The binder covers a largely helical surface of a HIT family protein from Gammaproteobacteria. A helical stretch bearing a tryptophan, several alanines and acidic residues forms most of the site, joined by a short loop and the C-terminal segment.

Target sequence: MTDFSLHPQLEADCHWVGRLENCQILLHHNAGVPWYIVVPETAAGELHEMGMAERADVDWVLDAMARFIKHHHGSERINLGAIGNRVPQLHIHVIGRSEGDPCWPDAVWGHLPEGPAWSEAAIEAIRQQAPVEA

Starting antibody Fv: VH: QVQLVQSGAEVKKPGSSVKVSCKASGGIFLKYFIHWVRQAPGQGLEWMGIIRPISGRTYYNQRFKGRVTITADESTSTAYMELSSLRSEDTAVYYCARSEFDIPSYSYMDVWGQGTLVTVSS VL: DIVMTQTPLSLSVTPGQPASISCRSSQSLPTNSVFLGLHWYLQKPGQSPQLLIYEISNRFSGVPDRFSGSGSGTDFTLKISRVEAEDVGVYYCMQSRLHPFTFGQGTKLEIK

Here is the predicted structure of the unmutated complex.
């Protein structure tokens, strides 16, 4: 119904993984941690502005991505954050964390050093294994 | 113990619509996905679509080309499937089935209704 | 749509003998994920379908251990180690990797 377009900075920073329910799923280019971004197809700018029905879909997507990240990447913990200070389009970071990752035990936002890129094979494996559609 | 109880058999004329109900009991309806699956006489199973009762979000099999509408009423724990512009080839048993909202169990149907025979004839 | 192809479409088995049903998908399904997307159902004569095996190889509650599922990629198998009279019915595989979910054509199992 509504036209949705991804913010240009998210496009520039991420690989597109797929779509799950009402959300686009992105993978941050920096492979130093498994860093996913869930972008609800919504006009709401922040989570508390969403209606209950729309929020239930987003919550389900966040749960699905957290379980996927733990399973596929073997992550020990999940960090969640919605930080709209630079990119105001609503987007939720879902990040796999483990002891020994570059920022452990600190948050990755603003702190993650420049890291390796994802290989094309790794990106394709993620697209195949994640609960997404094209 | 979760149960799905469907409305009774219907006989319909071509061009009309049918609305089949599926009442859930024994669990938390808002934690389900409700699927609809049909089976023509002597034929296999055909997935028609799915609804999440908590959000009302649906996905339909495009084979039905907009003739199917799935809805849910949280207050009565009941899902509905309406099939419009009925044809004789829509004669089938229509099943509702649930999968759990929880991951990974959302994608397999572990409880099925008893089925509703819909006969389309002139 | 992902097409699911079952073989054989009909199977006649002497009681106590093994049976094997093949299911092939038109696209590869996940093989090392919490989201495996391949399931088996049994429809006994005159009954609704019932879940038999979920996520390739997990037996649903109450399913006897003579039933097992396996496979990866595009090729999946349901095996019954010793067929019993109560196993008569039509077996369906289903993929849930992509919408629409799709079933195989069914395999009718009979006792001879």

All structures and outcomes here are computational predictions, untested by experiment. Numbering is sequential along each chain, not by an antibody scheme. Binder residues are marked heavy or light, and unmarked residues belong to the target. Each mutant is made from and compared with the current lead, initially the starting Fv.

## Mutant 1

With heavy F101M, the modelled interface deteriorates sharply. The CDR-H3 phenylalanine rests against target W60 and hydrogen-bonds to it through its own backbone, whereas the methionine mutant cannot be placed reliably. A flexible chain may be a poor replacement for the ring in this setting.

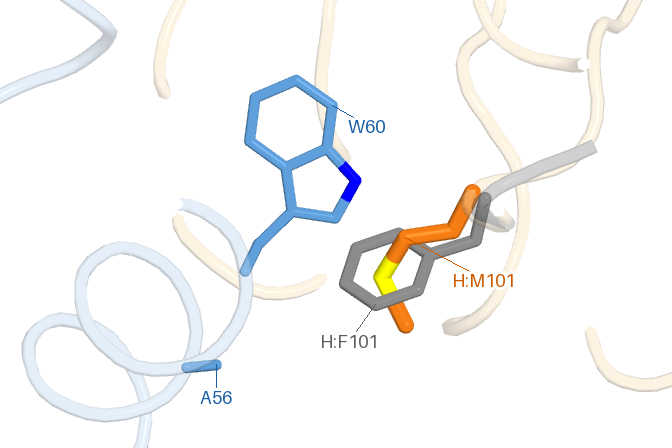
Heavy F101M is shown with the old side chain in gray, the new one in orange, and target A56 and W60 in blue. The close-ups each come from a single predicted structure, whose polar contacts are dashed; a bond that most other predictions lack is treated as absent in the text.

## Mutant 2

Heavy F33V makes the modelled interface deteriorate greatly. The original CDR-H1 ring lies against W60, and no dependable binding mode is predicted without it. Valine is probably too short to reach the indole.

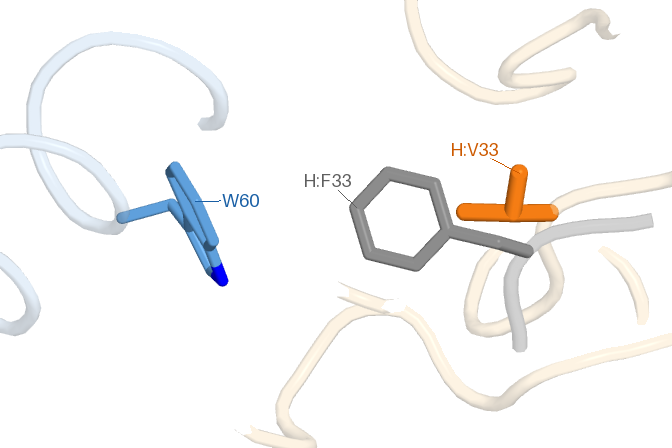
Heavy F33V is shown beside target W60.

## Mutant 3

For heavy I54V + light S33M + light V34I, the modelled interface deteriorates severely. In the lead, heavy I54 touches A56, light S33 hydrogen-bonds to the Q129 backbone, and light V34 meets H71. Methionine lacks serine's hydroxyl, but the mutant's placement is uncertain and no single substitution can be blamed.

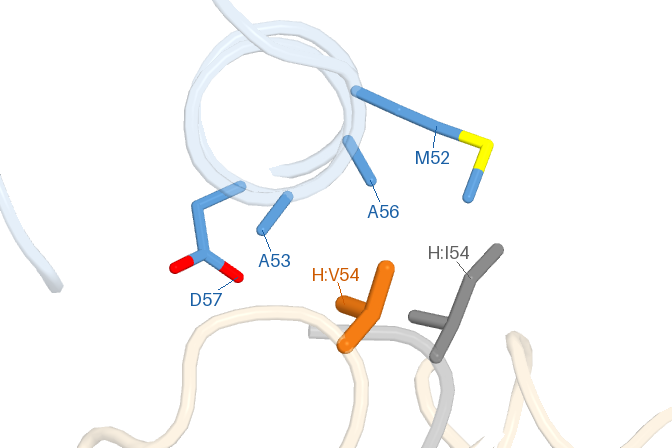
Heavy I54V appears with target M52, A53, A56 and D57.

## Mutant 4

Heavy S55I + heavy I103P + light H99R improves the modelled interface and becomes the current lead. In CDR-H2, heavy I55 packs against A53 and D57, giving up serine's hydrogen bond to D57. In CDR-H3, heavy P103 retains contact with W60, D63 and A64, while neighbouring heavy P104 takes over at R67. Heavy I54 loses contact with A56.

In CDR-L3, light R99 replaces histidine's hydrogen bonding and packing at E133 with salt bridges to E21 and E133. Arginine plausibly suits this acidic patch, and proline may stiffen its loop, but this mutant does not separate their effects.

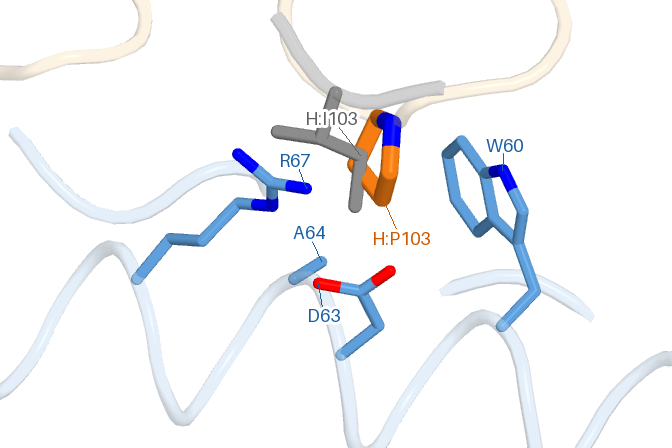
Heavy I103P is drawn with target W60, D63, A64 and R67.

## Mutant 5

Under heavy R52V + light S33L + light F35S, the modelled interface deteriorates markedly. In the lead, heavy R52 hydrogen-bonds to the A56 backbone and leans on W60, light S33 bonds to the Q129 backbone, and light F35 sits against A64, F68 and P131. The substitutions remove hydrogen-bonding groups and an aromatic ring together, which may explain why no convincing complex emerges.

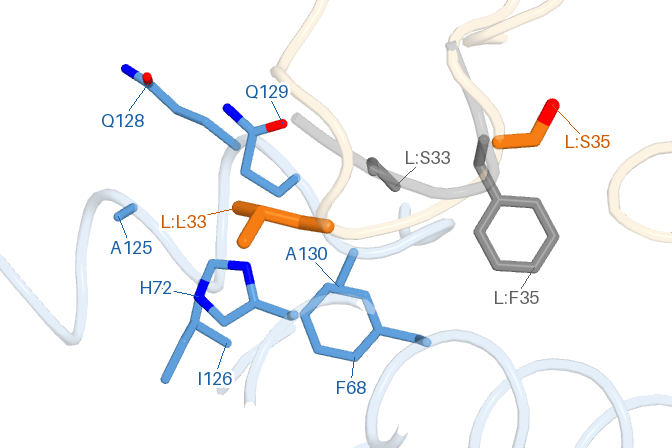
Light S33L + light F35S is overlaid on the lead's pose, with target residues including F68, H72 and Q129.

## Mutant 6

With heavy F101D, the modelled interface improves, and the substitution is carried forward. In the preceding lead, the phenylalanine no longer packs against W60 and offers only its backbone hydrogen bond. Aspartate keeps that bond, and heavy I54 regains A56. The direct contact is unchanged, so it does not explain the gain.

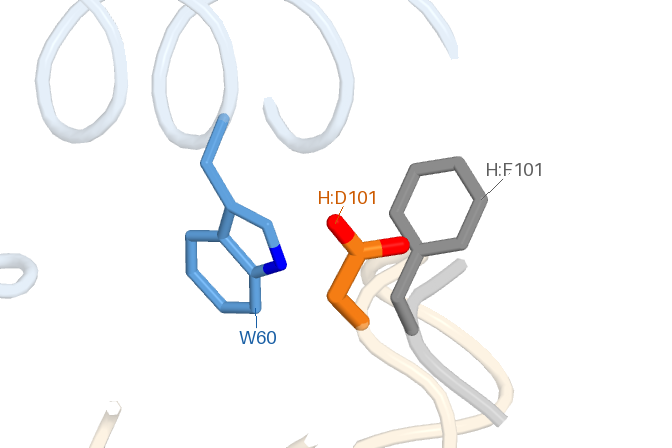
Heavy F101D is seen next to target W60.

## Mutant 7

Light N32Y causes the modelled interface to deteriorate. The backbone of this CDR-L1 asparagine hydrogen-bonds to Q129, while tyrosine loses that bond and lies against H71, H72 and Q129. The added packing apparently fails to compensate, perhaps because the bulky ring shifts the loop.

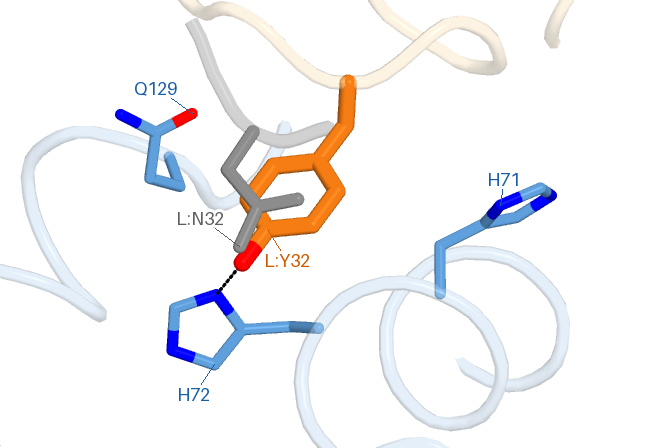
Light N32Y is shown with target H71, H72 and Q129.

## Mutant 8

After heavy I55F + light R97N, the modelled interface deteriorates steeply. The lead's heavy I55 contacts A53 and D57, and its light R97 hydrogen-bonds to the backbone of R127, Q128 and V132. The mutant has no reliable orientation. Asparagine may be too short to span that backbone, or phenylalanine may crowd the helix.

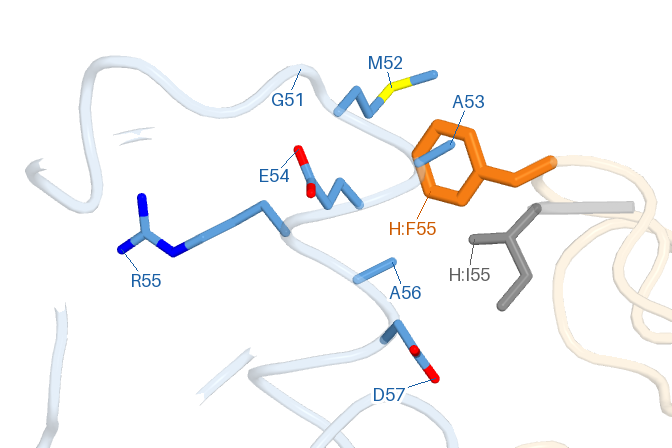
Heavy I55F is superimposed on the lead's pose beside target G51 through D57.

## Mutant 9

Heavy F33W + light P30S + light N32L brings a large deterioration of the modelled interface. Beforehand, heavy F33 meets W60, light P30 rests on Q129, and the light N32 backbone bonds to Q129. Afterwards, the contacts are too uncertain to assign. An oversized ring or a reshaped CDR-L1 could be responsible.

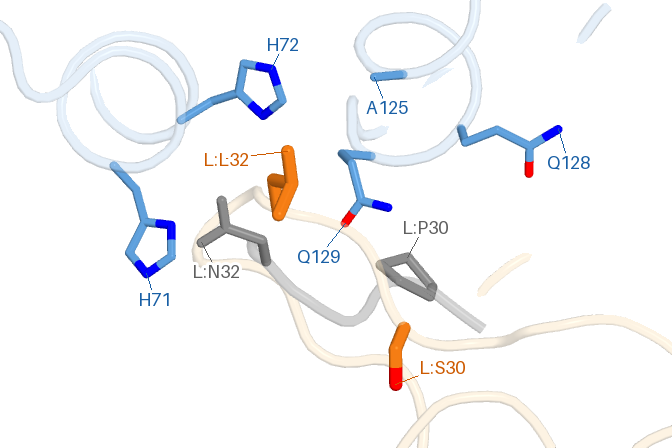
Light P30S + light N32L is laid onto the lead's pose, with target residues including H71, Q128 and Q129.

## Mutant 10

Heavy D101Y leaves the modelled interface essentially unchanged, so the current lead keeps aspartate. Tyrosine preserves the backbone hydrogen bond to W60 and adds packing there, while heavy I54 loses A56. A tie between such different residues suggests that the backbone bond matters more than ring packing, although the methionine result in the starting Fv warns that not every side chain fits.

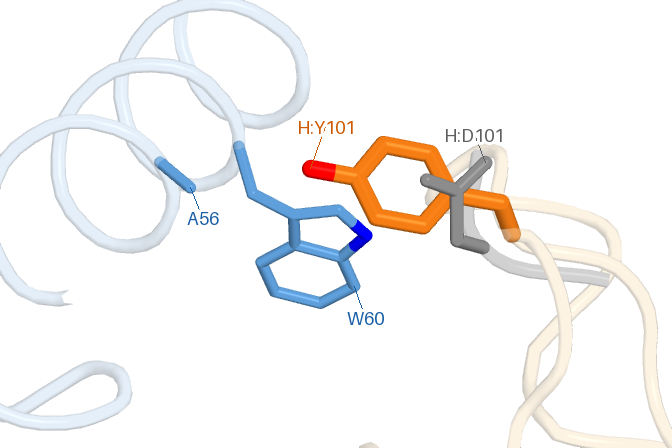
Heavy D101Y appears with target A56 and W60.

## Mutant 11

With heavy R52K + heavy D102N + light F35Y, the modelled interface deteriorates drastically. In the lead, heavy R52 engages the A56 backbone and W60, heavy D102 only grazes W60, and light F35 nestles against A64, R67, F68 and P131. Although each substitution is conservative, the mutant cannot be positioned with confidence. Losing the guanidinium or adding a hydroxyl to a mostly nonpolar patch might be costly, but the cause is unresolved.

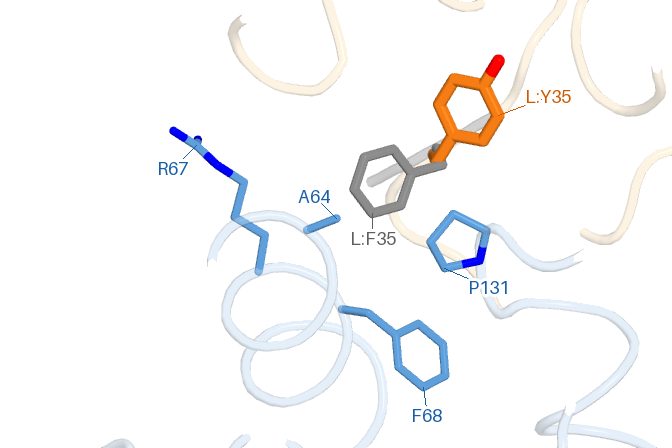
Light F35Y is overlaid on the lead's pose with target A64, R67, F68 and P131.

## Mutant 12

For heavy I55L + light R97K, the modelled interface deteriorates. Heavy L55 meets A53 and D57 as isoleucine does, and heavy R57 gains a hydrogen bond to N22. Light K97 still bonds to the Q128 backbone but loses R127 and V132. This is the likelier cause, since lysine's amine cannot bridge carbonyls as broadly as a guanidinium, though the substitution is not tested alone.

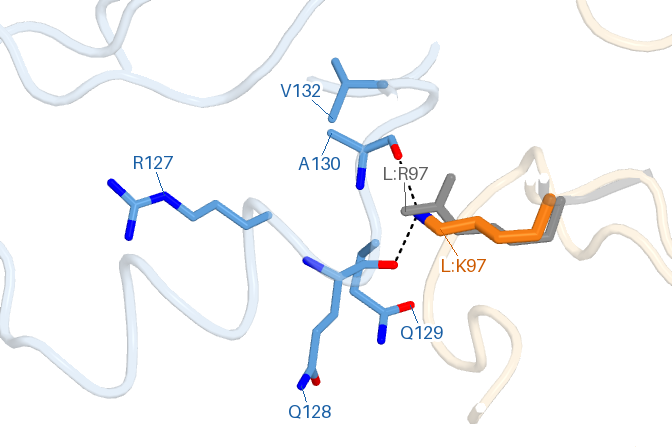
Light R97K is drawn with target R127, Q128, Q129, A130 and V132.

## Mutant 13

Heavy P103V makes the modelled interface deteriorate sharply. Valine keeps proline's contacts with W60, D63 and A64 and adds R67. Elsewhere, however, heavy F33 leaves W60, heavy I54 leaves A56, and heavy D101 loses its backbone bond to W60. Proline probably holds CDR-H3 in a shape that seats the surrounding residues, consistent with the improvement in mutant 4, where it replaces isoleucine.

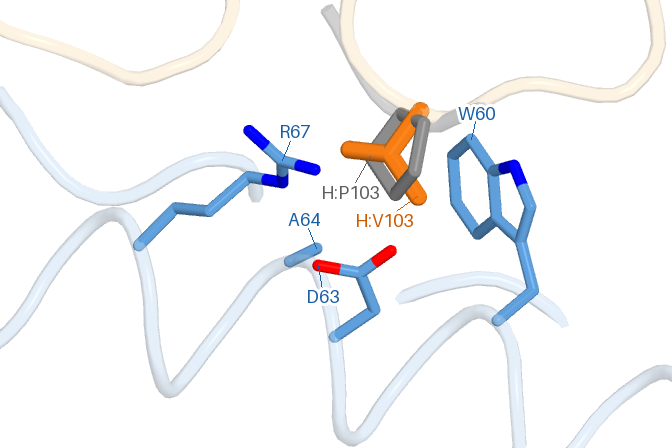
Heavy P103V is shown against target W60, D63, A64 and R67.

## Mutant 14

With light F35R, the modelled interface deteriorates severely. Phenylalanine covers A64, R67, F68 and P131, whereas arginine yields no trustworthy arrangement of the complex. A positive charge is likely unwelcome on this mainly hydrophobic patch, especially beside R67.

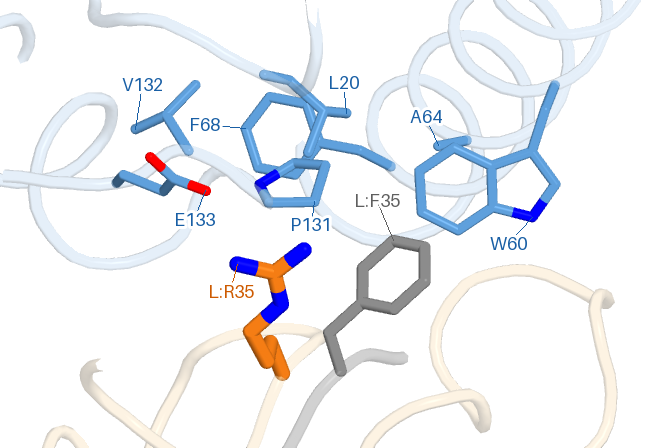
Light F35R appears among target residues including W60, A64, F68 and P131.

## Mutant 15

Heavy I54L + heavy I55S improves the modelled interface and becomes the current lead. Heavy L54 maintains contact with A56. Heavy S55, the starting residue, keeps A53 and exchanges packing at D57 for a hydrogen bond. Nearby, heavy R57 trades its salt bridge with D57 for packing and gains a bond to the E21 backbone. A hydroxyl plausibly suits the D57 carboxylate, but the opposite substitution also belongs to an improved mutant, so serine cannot be credited alone.

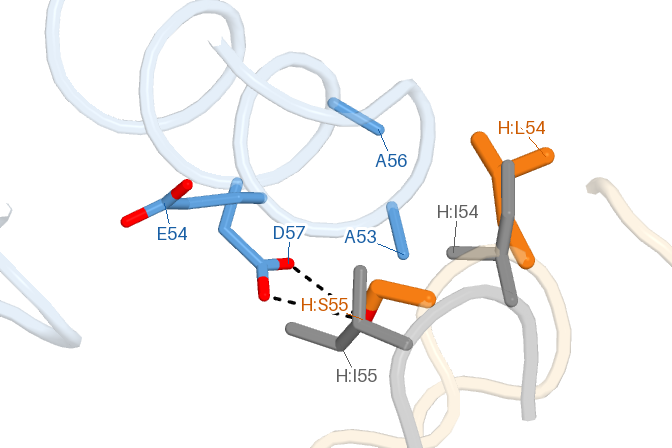
Heavy I54L + heavy I55S is shown with target A53, E54, A56 and D57.

## The resulting design

Mutant 15 ranks highest in the series. It differs from the start by heavy I54L + heavy F101D + heavy I103P + light H99R, and its modelled interface is greatly improved and confidently predicted.

Final sequence: VH: QVQLVQSGAEVKKPGSSVKVSCKASGGIFLKYFIHWVRQAPGQGLEWMGIIRPLSGRTYYNQRFKGRVTITADESTSTAYMELSSLRSEDTAVYYCARSEDDPPSYSYMDVWGQGTLVTVSS VL: DIVMTQTPLSLSVTPGQPASISCRSSQSLPTNSVFLGLHWYLQKPGQSPQLLIYEISNRFSGVPDRFSGSGSGTDFTLKISRVEAEDVGVYYCMQSRLRPFTFGQGTKLEIK

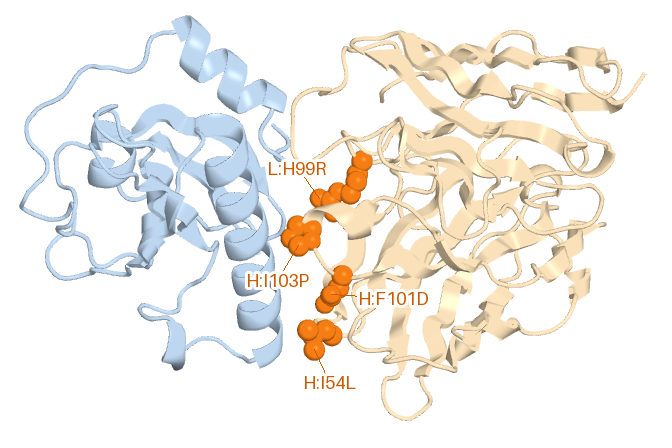
The whole final complex has the target in pale blue, the binder in pale orange, and side chains that differ from the start as orange spheres.

## What the predictions favor

The predictions favor a heavy chain that surrounds target W60, using phenylalanine at heavy 33, arginine at heavy 52, proline at heavy 103 and tyrosine at heavy 106. Single substitutions support the phenylalanine and proline, whereas the arginine is varied only in combination and the tyrosine not at all. Heavy 101 supplies a backbone hydrogen bond, with aspartate and tyrosine serving about equally. Leucine at heavy 54 paired with serine at heavy 55 suits A53, A56 and D57.

On the light chain, they favor phenylalanine at light 35 against A64, F68 and P131. Combined substitutions also point to arginine at light 97 for the target's C-terminal backbone and at light 99 for acidic E21 and E133.

Choices to avoid are valine at heavy 33 or heavy 103, methionine at heavy 101, arginine at light 35 and tyrosine at light 32. Lysine is a doubtful stand-in for arginine at heavy 52 or light 97. Extra local packing brings no predicted benefit when it costs backbone hydrogen bonding or the fit around W60.